Designing a minibinder against an FCP1 homology domain

The target is an FCP1 homology domain-containing protein from Candidatus Roizmanbacteria, possibly just one domain of it. Its site combines hydrophobic helical surfaces with neighboring loops and many lysines and arginines.

Target sequence: MSLKTKKRVNVNKILRVGFDLDGVLLYNPARIARPIIVFFKKKFLPKEEKKFHLPKNKLQKFIWWLLHKSSFKSAAGIQEIYRLVKENKIEAYIVSARYESLKKDFENWINKIEARKYFTGIYYNNNNEQPHLFKEQVIKKLNIDIFVEDNWDIVNHLSKNTKAKIYWIYNLLDRNIKFKNRFPNLVKAVKKLI

Starting binder, 81 residues in four helices: MTIDYRKATPEELFDYIVAYDQGKIEAEESQVVEAYGALLRFLKRDAKGEKQKAAVKEVYEGILKDFDPEDRELVREVYNE

Here is the predicted structure of the unmutated complex.
């Protein structure tokens, strides 16, 4: 779905805010668990993964528990986005660079969070473009004022190549990267929008 | 919100970190970093045999580098308790 390019009129009424889906509107505890899980998979994947699926001690039981916690859910903060939209304080857009093969799951999430009710536009990477370039193109086309993103490489690229203010949702393990508009979660990022 | 990281289970530590990370609770980030350190300490204390112990040490050292210097010291202190 695409929108007409709006005339550039400064009315000081409505910010145009774009949101990534994964890692922004959808939260997955894997962002905390991944360093541990990936390492254990690398060290034990060929042979010990089969044995490790039969947890025998506290450590193995905990790793098994972690594997089962990793699923997407709607992020805290999304209801505040909806409130801001209903109060005409922002126009909200979803910009997802997921590759075409994940489009059905994307549509299922769009329905589950009722995004079409609140978001003015929903953009998806149908042509499997490079994520940072796809997002840059959409941000420029829509004259997005603020874009919310969790991937540092994409944040870094967009902040250098667009006029949009980029809000970075950082990971606890990436806190050492200095960036002016960084936030620990969506809730804090959304509070800053006004 | 606080957590007694010395008494908490690894599941409780993980859930606390996640609750903060997703914005469901307010917490001092130093407390969250301590909870992460305690989670790594659990891995160290529960590792069985030299192979697992070496693997956990590699995980710990890899993750430790990603923390900023102040947080790194806090994680190190908790991990070695």
């Amino acid at each position: 779905m695409s929108l007409k390019t709006k005339k550039r009129v400064n009315v000081n009424k409505i910010l145009r805010v774009g949101f990534d889906l994964d890692g922004v509107l959808l939260y997955n505890p894997a962002r905390i668990a991944r360093p541990i899980i990936v390492f254990f998979k690398k060290k034990f994947l060929p042979k010990e993964e089969k044995k490790f699926h039969l947890p025998k001690n506290k450590l193995q039981k905990f790793i098994w528990w972690l594997l089962h916690k990793s699923s997407f859910k709607s992020a805290a903060g999304i209801q505040e986005i909806y409130r801001l939209v209903k109060e005409n304080k922002i126009e909200a857009y979803i910009v997802s660079a997921r590759y075409e093969s994940l489009k059905k799951d994307f549509e299922n999430w769009i329905n589950k969070i009722e995004a079409r009710k609140y978001f003015t536009g929903i953009y998806y990477n149908n042509n499997n473009e490079q994520p940072h370039l796809f997002k840059e193109q959409v941000i420029k086309k829509l004259n997005i004022d603020i874009f919310v993103e969790d991937n540092w490489d994409i944040v870094n690229h967009l902040s250098k190549n667009t006029k949009a203010k980029i809000y970075w949702i950082y990971n606890l393990l990436d806190r050492n990267i200095k960036f002016k508009n960084r936030f620990p979660n969506l809730v804090k990022a959304v509070k800053k929008l006004i | 919100m606080t957590i007694d990281y010395r008494k908490a289970t690894p599941e409780e530590l993980f859930d606390y970190i996640v609750a903060y990370d997703q914005g469901k609770i307010e917490a001092e980030e130093s407390q969250v970093v301590e909870a992460y350190g305690a989670l790594l300490r659990f891995l160290k204390r529960d590792a069985k045999g030299e192979k697992q112990k070496a693997a956990v040490k590699e995980v710990y050292e890899g993750i430790l580098k990603d923390f900023d210097p102040e947080d790194r010291e806090l994680v190190r202190e908790v991990y070695n308790e």

Every structure and effect on binding here is a computed estimate, presumably sensible but never measured. Each candidate mutates the incumbent, the best binder so far.

1. What does D15A/K24E do, when D15 in helix 1 touches target W65 and forms a salt bridge with target K69, and loop residue K24 grazes target A76? The predicted effect is neutral, so the starting design stays. A15 has no stable partner, and E24 only brushes target K73 and A76. The salt bridge appears dispensable.

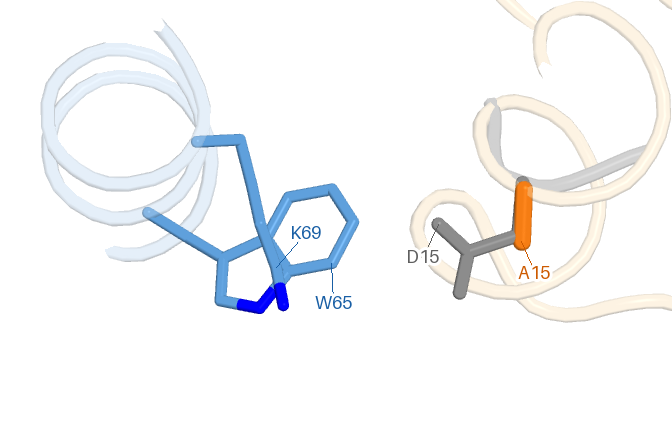
D15A beside target W65 and K69, with the old side chain gray, the new one orange and target residues blue. In every panel, a dashed line is a polar contact in that particular model; the description keeps to bonds found in a majority of the models.

2. D46 in helix 2 rests against target K58 and L59, while Q52 in helix 3 just reaches that leucine. How does D46S/Q52D fare? Its predicted effect is positive, and it becomes the incumbent. Both new residues contact target L59, and binder V59 gains target F40. A closer fit may explain this, though neither mutation is isolated.

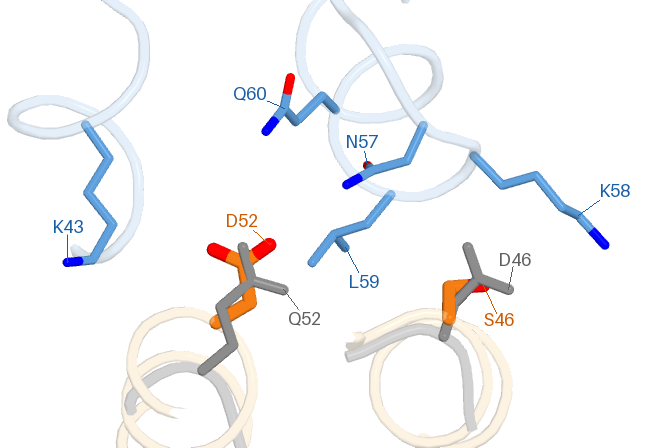
D46S/Q52D with target K43, K58 and L59.

3. What follows from F14R/K24M, given that F14 in helix 1 sits among target P29, I32, A33, W65, L66 and K69, and K24 skims target A76? The predicted effect is strongly negative. The binder can no longer be placed reliably, so its new contacts are unknown. Burying a charge in a largely hydrophobic pocket is the likely problem.

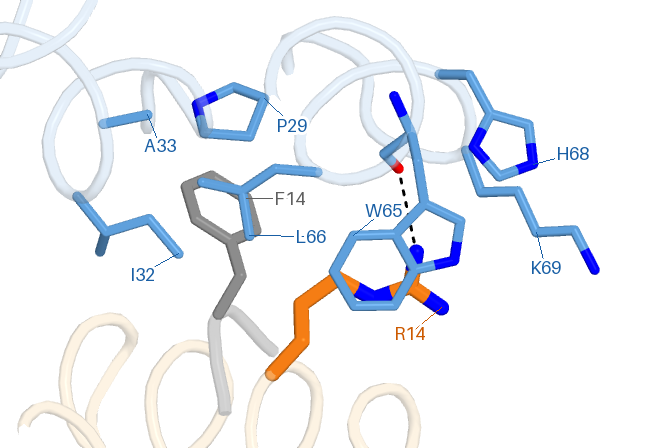
F14R among target P29, I32, W65 and L66.

4. In helix 2, L39 touches target F62, and L43 touches target I36, L59 and F62. What comes of L39V/L43W? A large negative effect is predicted. V39 keeps its partner, but W43 loses target F62, and binder V18, D21 and D52 also shed packing contacts. Changing these side-chain sizes may shift how the helices sit.

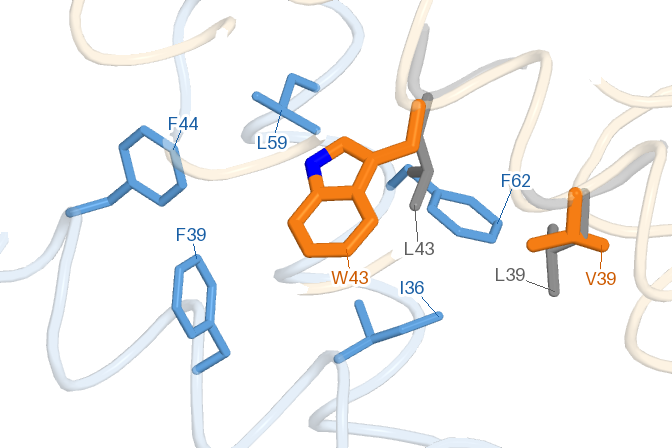
L39V/L43W near target I36, L59 and F62.

5. Does Q22N matter, shortening a helix 1 side chain that lies against target Y27? The predicted effect is positive, and the mutation is carried forward. N22 retains that contact and hydrogen-bonds to the backbone of target A76, against which binder K24 now settles. The shorter amide seems better placed for this loop.

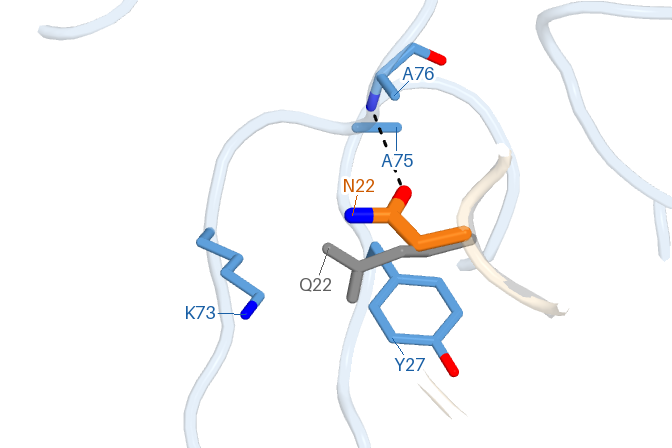
Q22N beside target Y27 and A76.

6. N22 engages target Y27 and A76, and D52 now touches target F44 and L59. What happens with N22Q/D52Q? This candidate has a strongly negative predicted effect. Q22 loses the hydrogen bond, Q52 loses target L59, and binder A55 and V56 leave target F40. Both shorter side chains may therefore contribute.

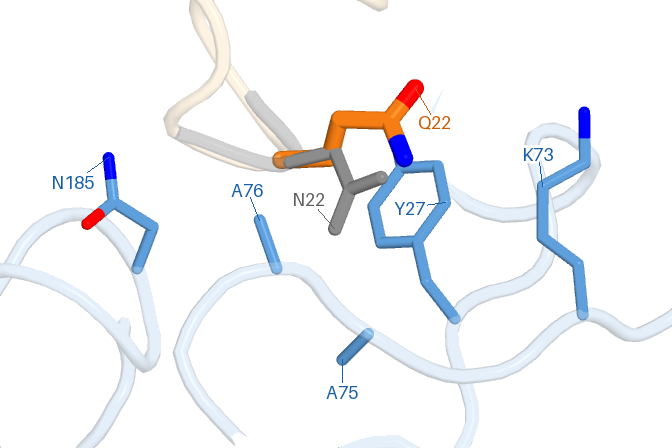
N22Q with target Y27, A76 and N185.

7. How does V18I/N22F perform, where V18 in helix 1 meets target Y27, P29 and I32, and N22 bonds to target A76? The effect is predicted to be strongly negative. I18 keeps the same partners, while F22 spreads over target Y27 and K73 through A76 without a hydrogen bond. Broader contact may not replace that polar interaction, or the larger I18 may fit poorly.

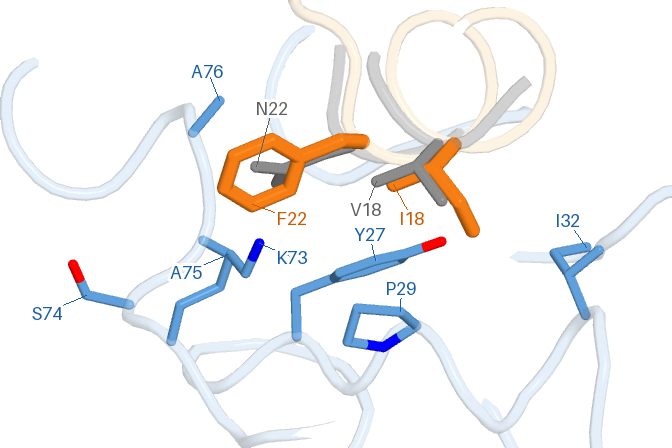
V18I/N22F with target Y27, P29, I32 and A76.

8. K51 in helix 3 hardly reaches target K43, and loop residue F67 lies on target L172 and L173. What does K51E/F67M bring? The predicted effect is positive, making this the incumbent. E51 contacts target K43, whereas M67 only grazes target L173 and N176. Replacing like charges with opposite ones plausibly helps, but the mutations' shares are unknown.

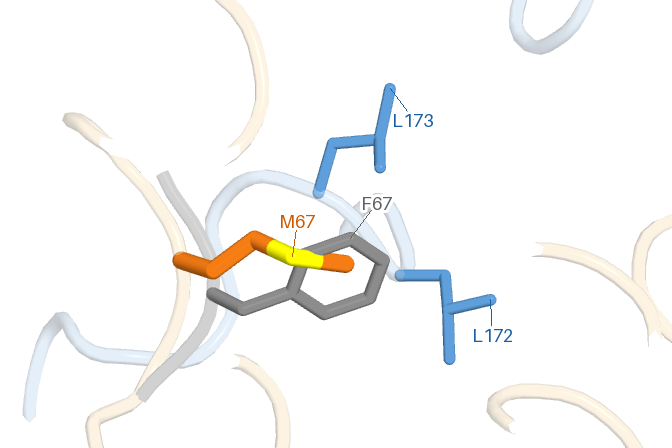
F67M beside target L172 and L173.

9. What about E26N/A47Q, in the binder's loops, where E26 forms salt bridges with target K188 and K191 and A47 brushes target L59? Essentially no change is predicted, and the incumbent stays. N26 loses both bridges, and Q47 remains marginal. These ion pairs may add little because water competes for them.

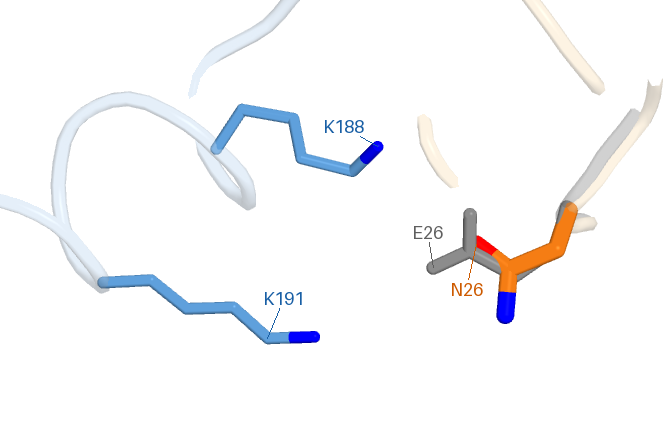
E26N near target K188 and K191.

10. With D15 paired to target K69, and N22 meeting target Y27 and A76, where does D15A/N22Q lead? It leads to a negative predicted effect. A15 loses its partner, and Q22 keeps only target Y27. Since D15A was tolerated in candidate 1, the missing hydrogen bond is the likelier cause.

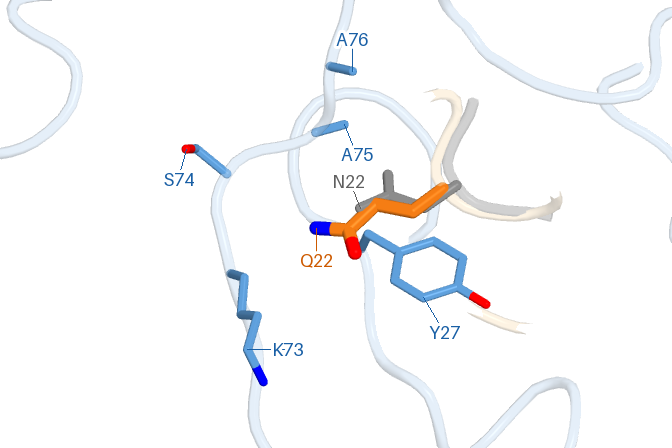
N22Q alongside target Y27 and K73 through A76.

11. N22 bonds to target A76, while D66 in helix 3 lightly touches target L173, D174 and N176. What is the result of N22H/D66S? The predicted effect is neutral, and neither mutation is kept. H22 hydrogen-bonds to the target backbone at S74 and A76, and S66 does so at L173. Histidine may be able to fill asparagine's role.

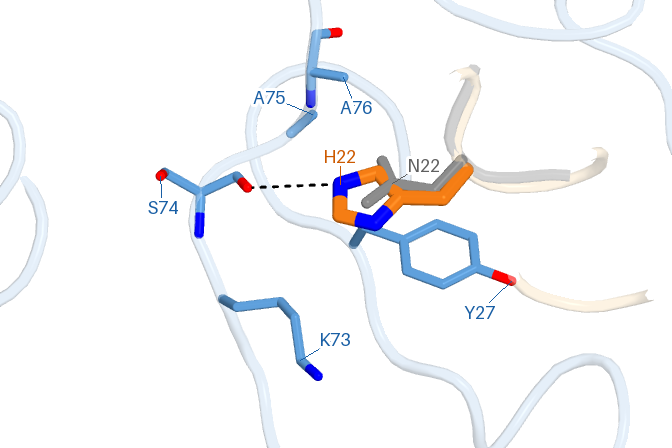
N22H with target Y27, S74 and A76.

12. D21 in helix 1 hydrogen-bonds to target Y27, forms a salt bridge with target R31 and touches target I32, while N22 holds target A76. What if D21E/N22Q lengthens both? The predicted effect is negative, and large. E21 loses target R31, although Q22 finds backbone hydrogen bonds with target S74 and A76. Charge alone seems insufficient at position 21, where reach probably matters too.

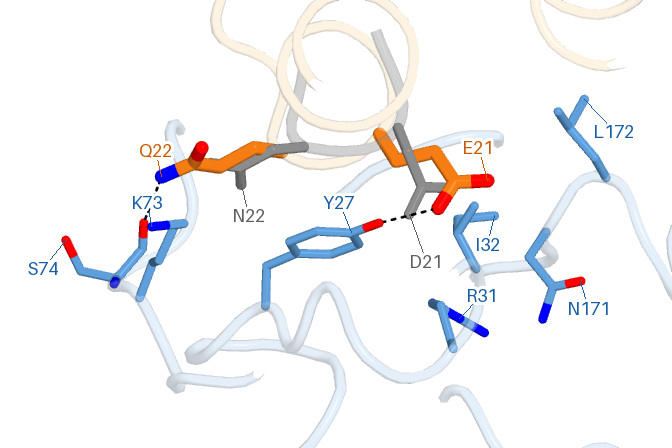
D21E/N22Q among target Y27, R31, I32 and S74.

13. How does F14L/A55V compare, given that F14 fills the pocket between target I32 and W65, and A55 in helix 3 touches target F40? A strongly negative effect is predicted. L14 retains only target W65 and L66, and V55 merely grazes target F39. Leucine probably underfills the pocket, though the valine may also cost something.

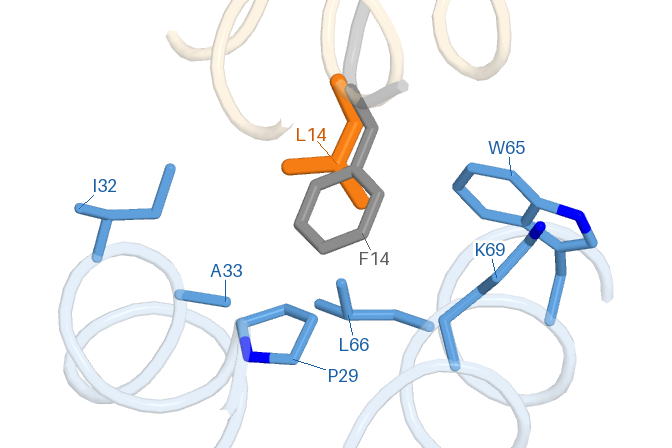
F14L among target P29, I32, W65 and L66.

14. N22 contacts target Y27 and A76, and E51 contacts target K43. What does N22Q/E51K do? Its predicted effect is negative. Q22 lacks the hydrogen bond, and K51 scarcely reaches target K43. The lost bond and repulsion between the lysines could both contribute.

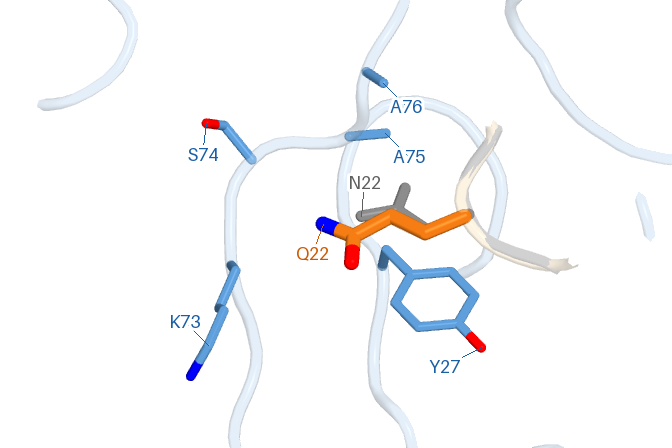
N22Q near target Y27, K73 and A76.

15. Loop residue K48 has no lasting target contact, and E58 in helix 3 lies against target F39. How does K48E/E58L turn out? The predicted effect is positive, and both mutations enter the incumbent. E48 hydrogen-bonds to target N57, while L58 gives target F39 a nonpolar neighbor. Either match could account for the gain.

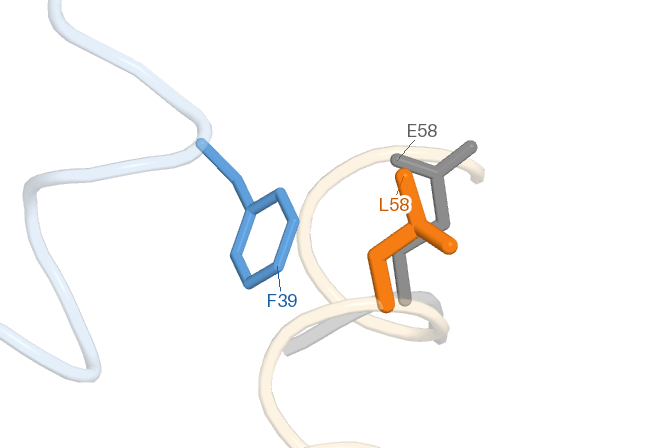
E58L beside target F39.

16. What results from D21A/K53L, when D21 engages target Y27, R31 and I32, and K53 in helix 3 has no stable target partner? The predicted effect is strongly negative. A21 touches only target Y27, with neither hydrogen bond nor salt bridge, and L53 stays off the interface. Losing the aspartate's polar network is the likely cause.

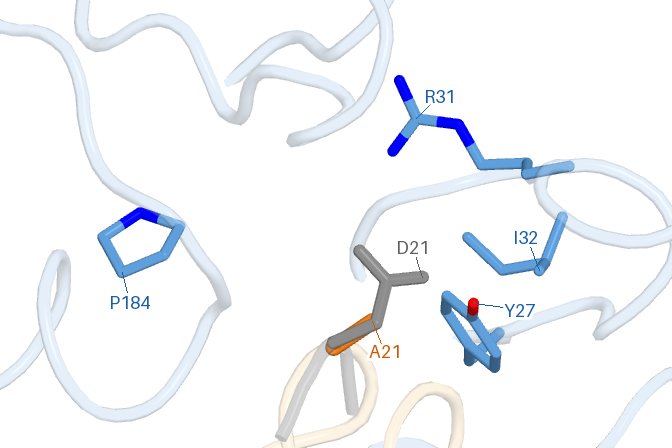
D21A with target Y27, R31 and I32.

The best design is candidate 15, carrying Q22N/D46S/K48E/K51E/Q52D/E58L/F67M. Together these have a strongly positive predicted effect relative to the start, and the interface is modelled with confidence.

Final sequence: MTIDYRKATPEELFDYIVAYDNGKIEAEESQVVEAYGALLRFLKRSAEGEEDKAAVKLVYEGILKDMDPEDRELVREVYNE

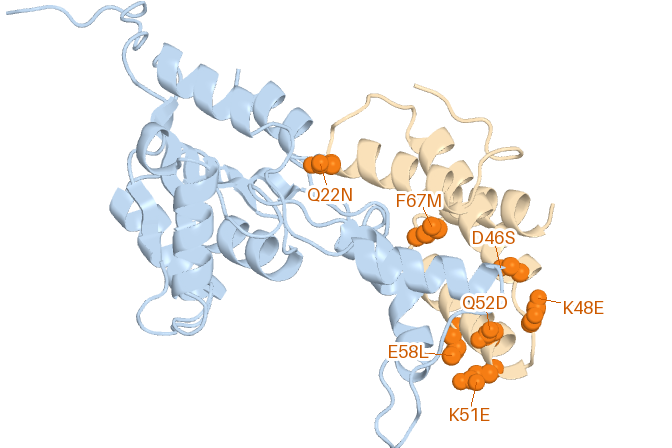
The final complex, with the target pale blue, the binder pale orange and mutated side chains as orange spheres.

The predictions favor a binder anchored through helix 1. It has phenylalanine at 14 to fill the hydrophobic pocket, aspartate at 21 for target Y27 and R31, and asparagine at 22 for the backbone of target A76, with histidine a possible alternative. In helix 2, they favor leucines at 39 and 43 against target F62.

Further preferences rest on paired mutations: serine at 46 by target L59, glutamate at 48 by target N57, leucine at 58 on target F39, and acidic residues at 51 and 52, both of which end up forming salt bridges with target K43. The bridges from binder positions 15 and 26 appear less important.

The changes to avoid, also inferred from pairs, are a charged or smaller residue at 14, a longer or nonpolar one at 21, phenylalanine at 22, and resizing the helix 2 leucines. The clearest single lesson is at 22, where glutamine is predicted to bind less well than asparagine.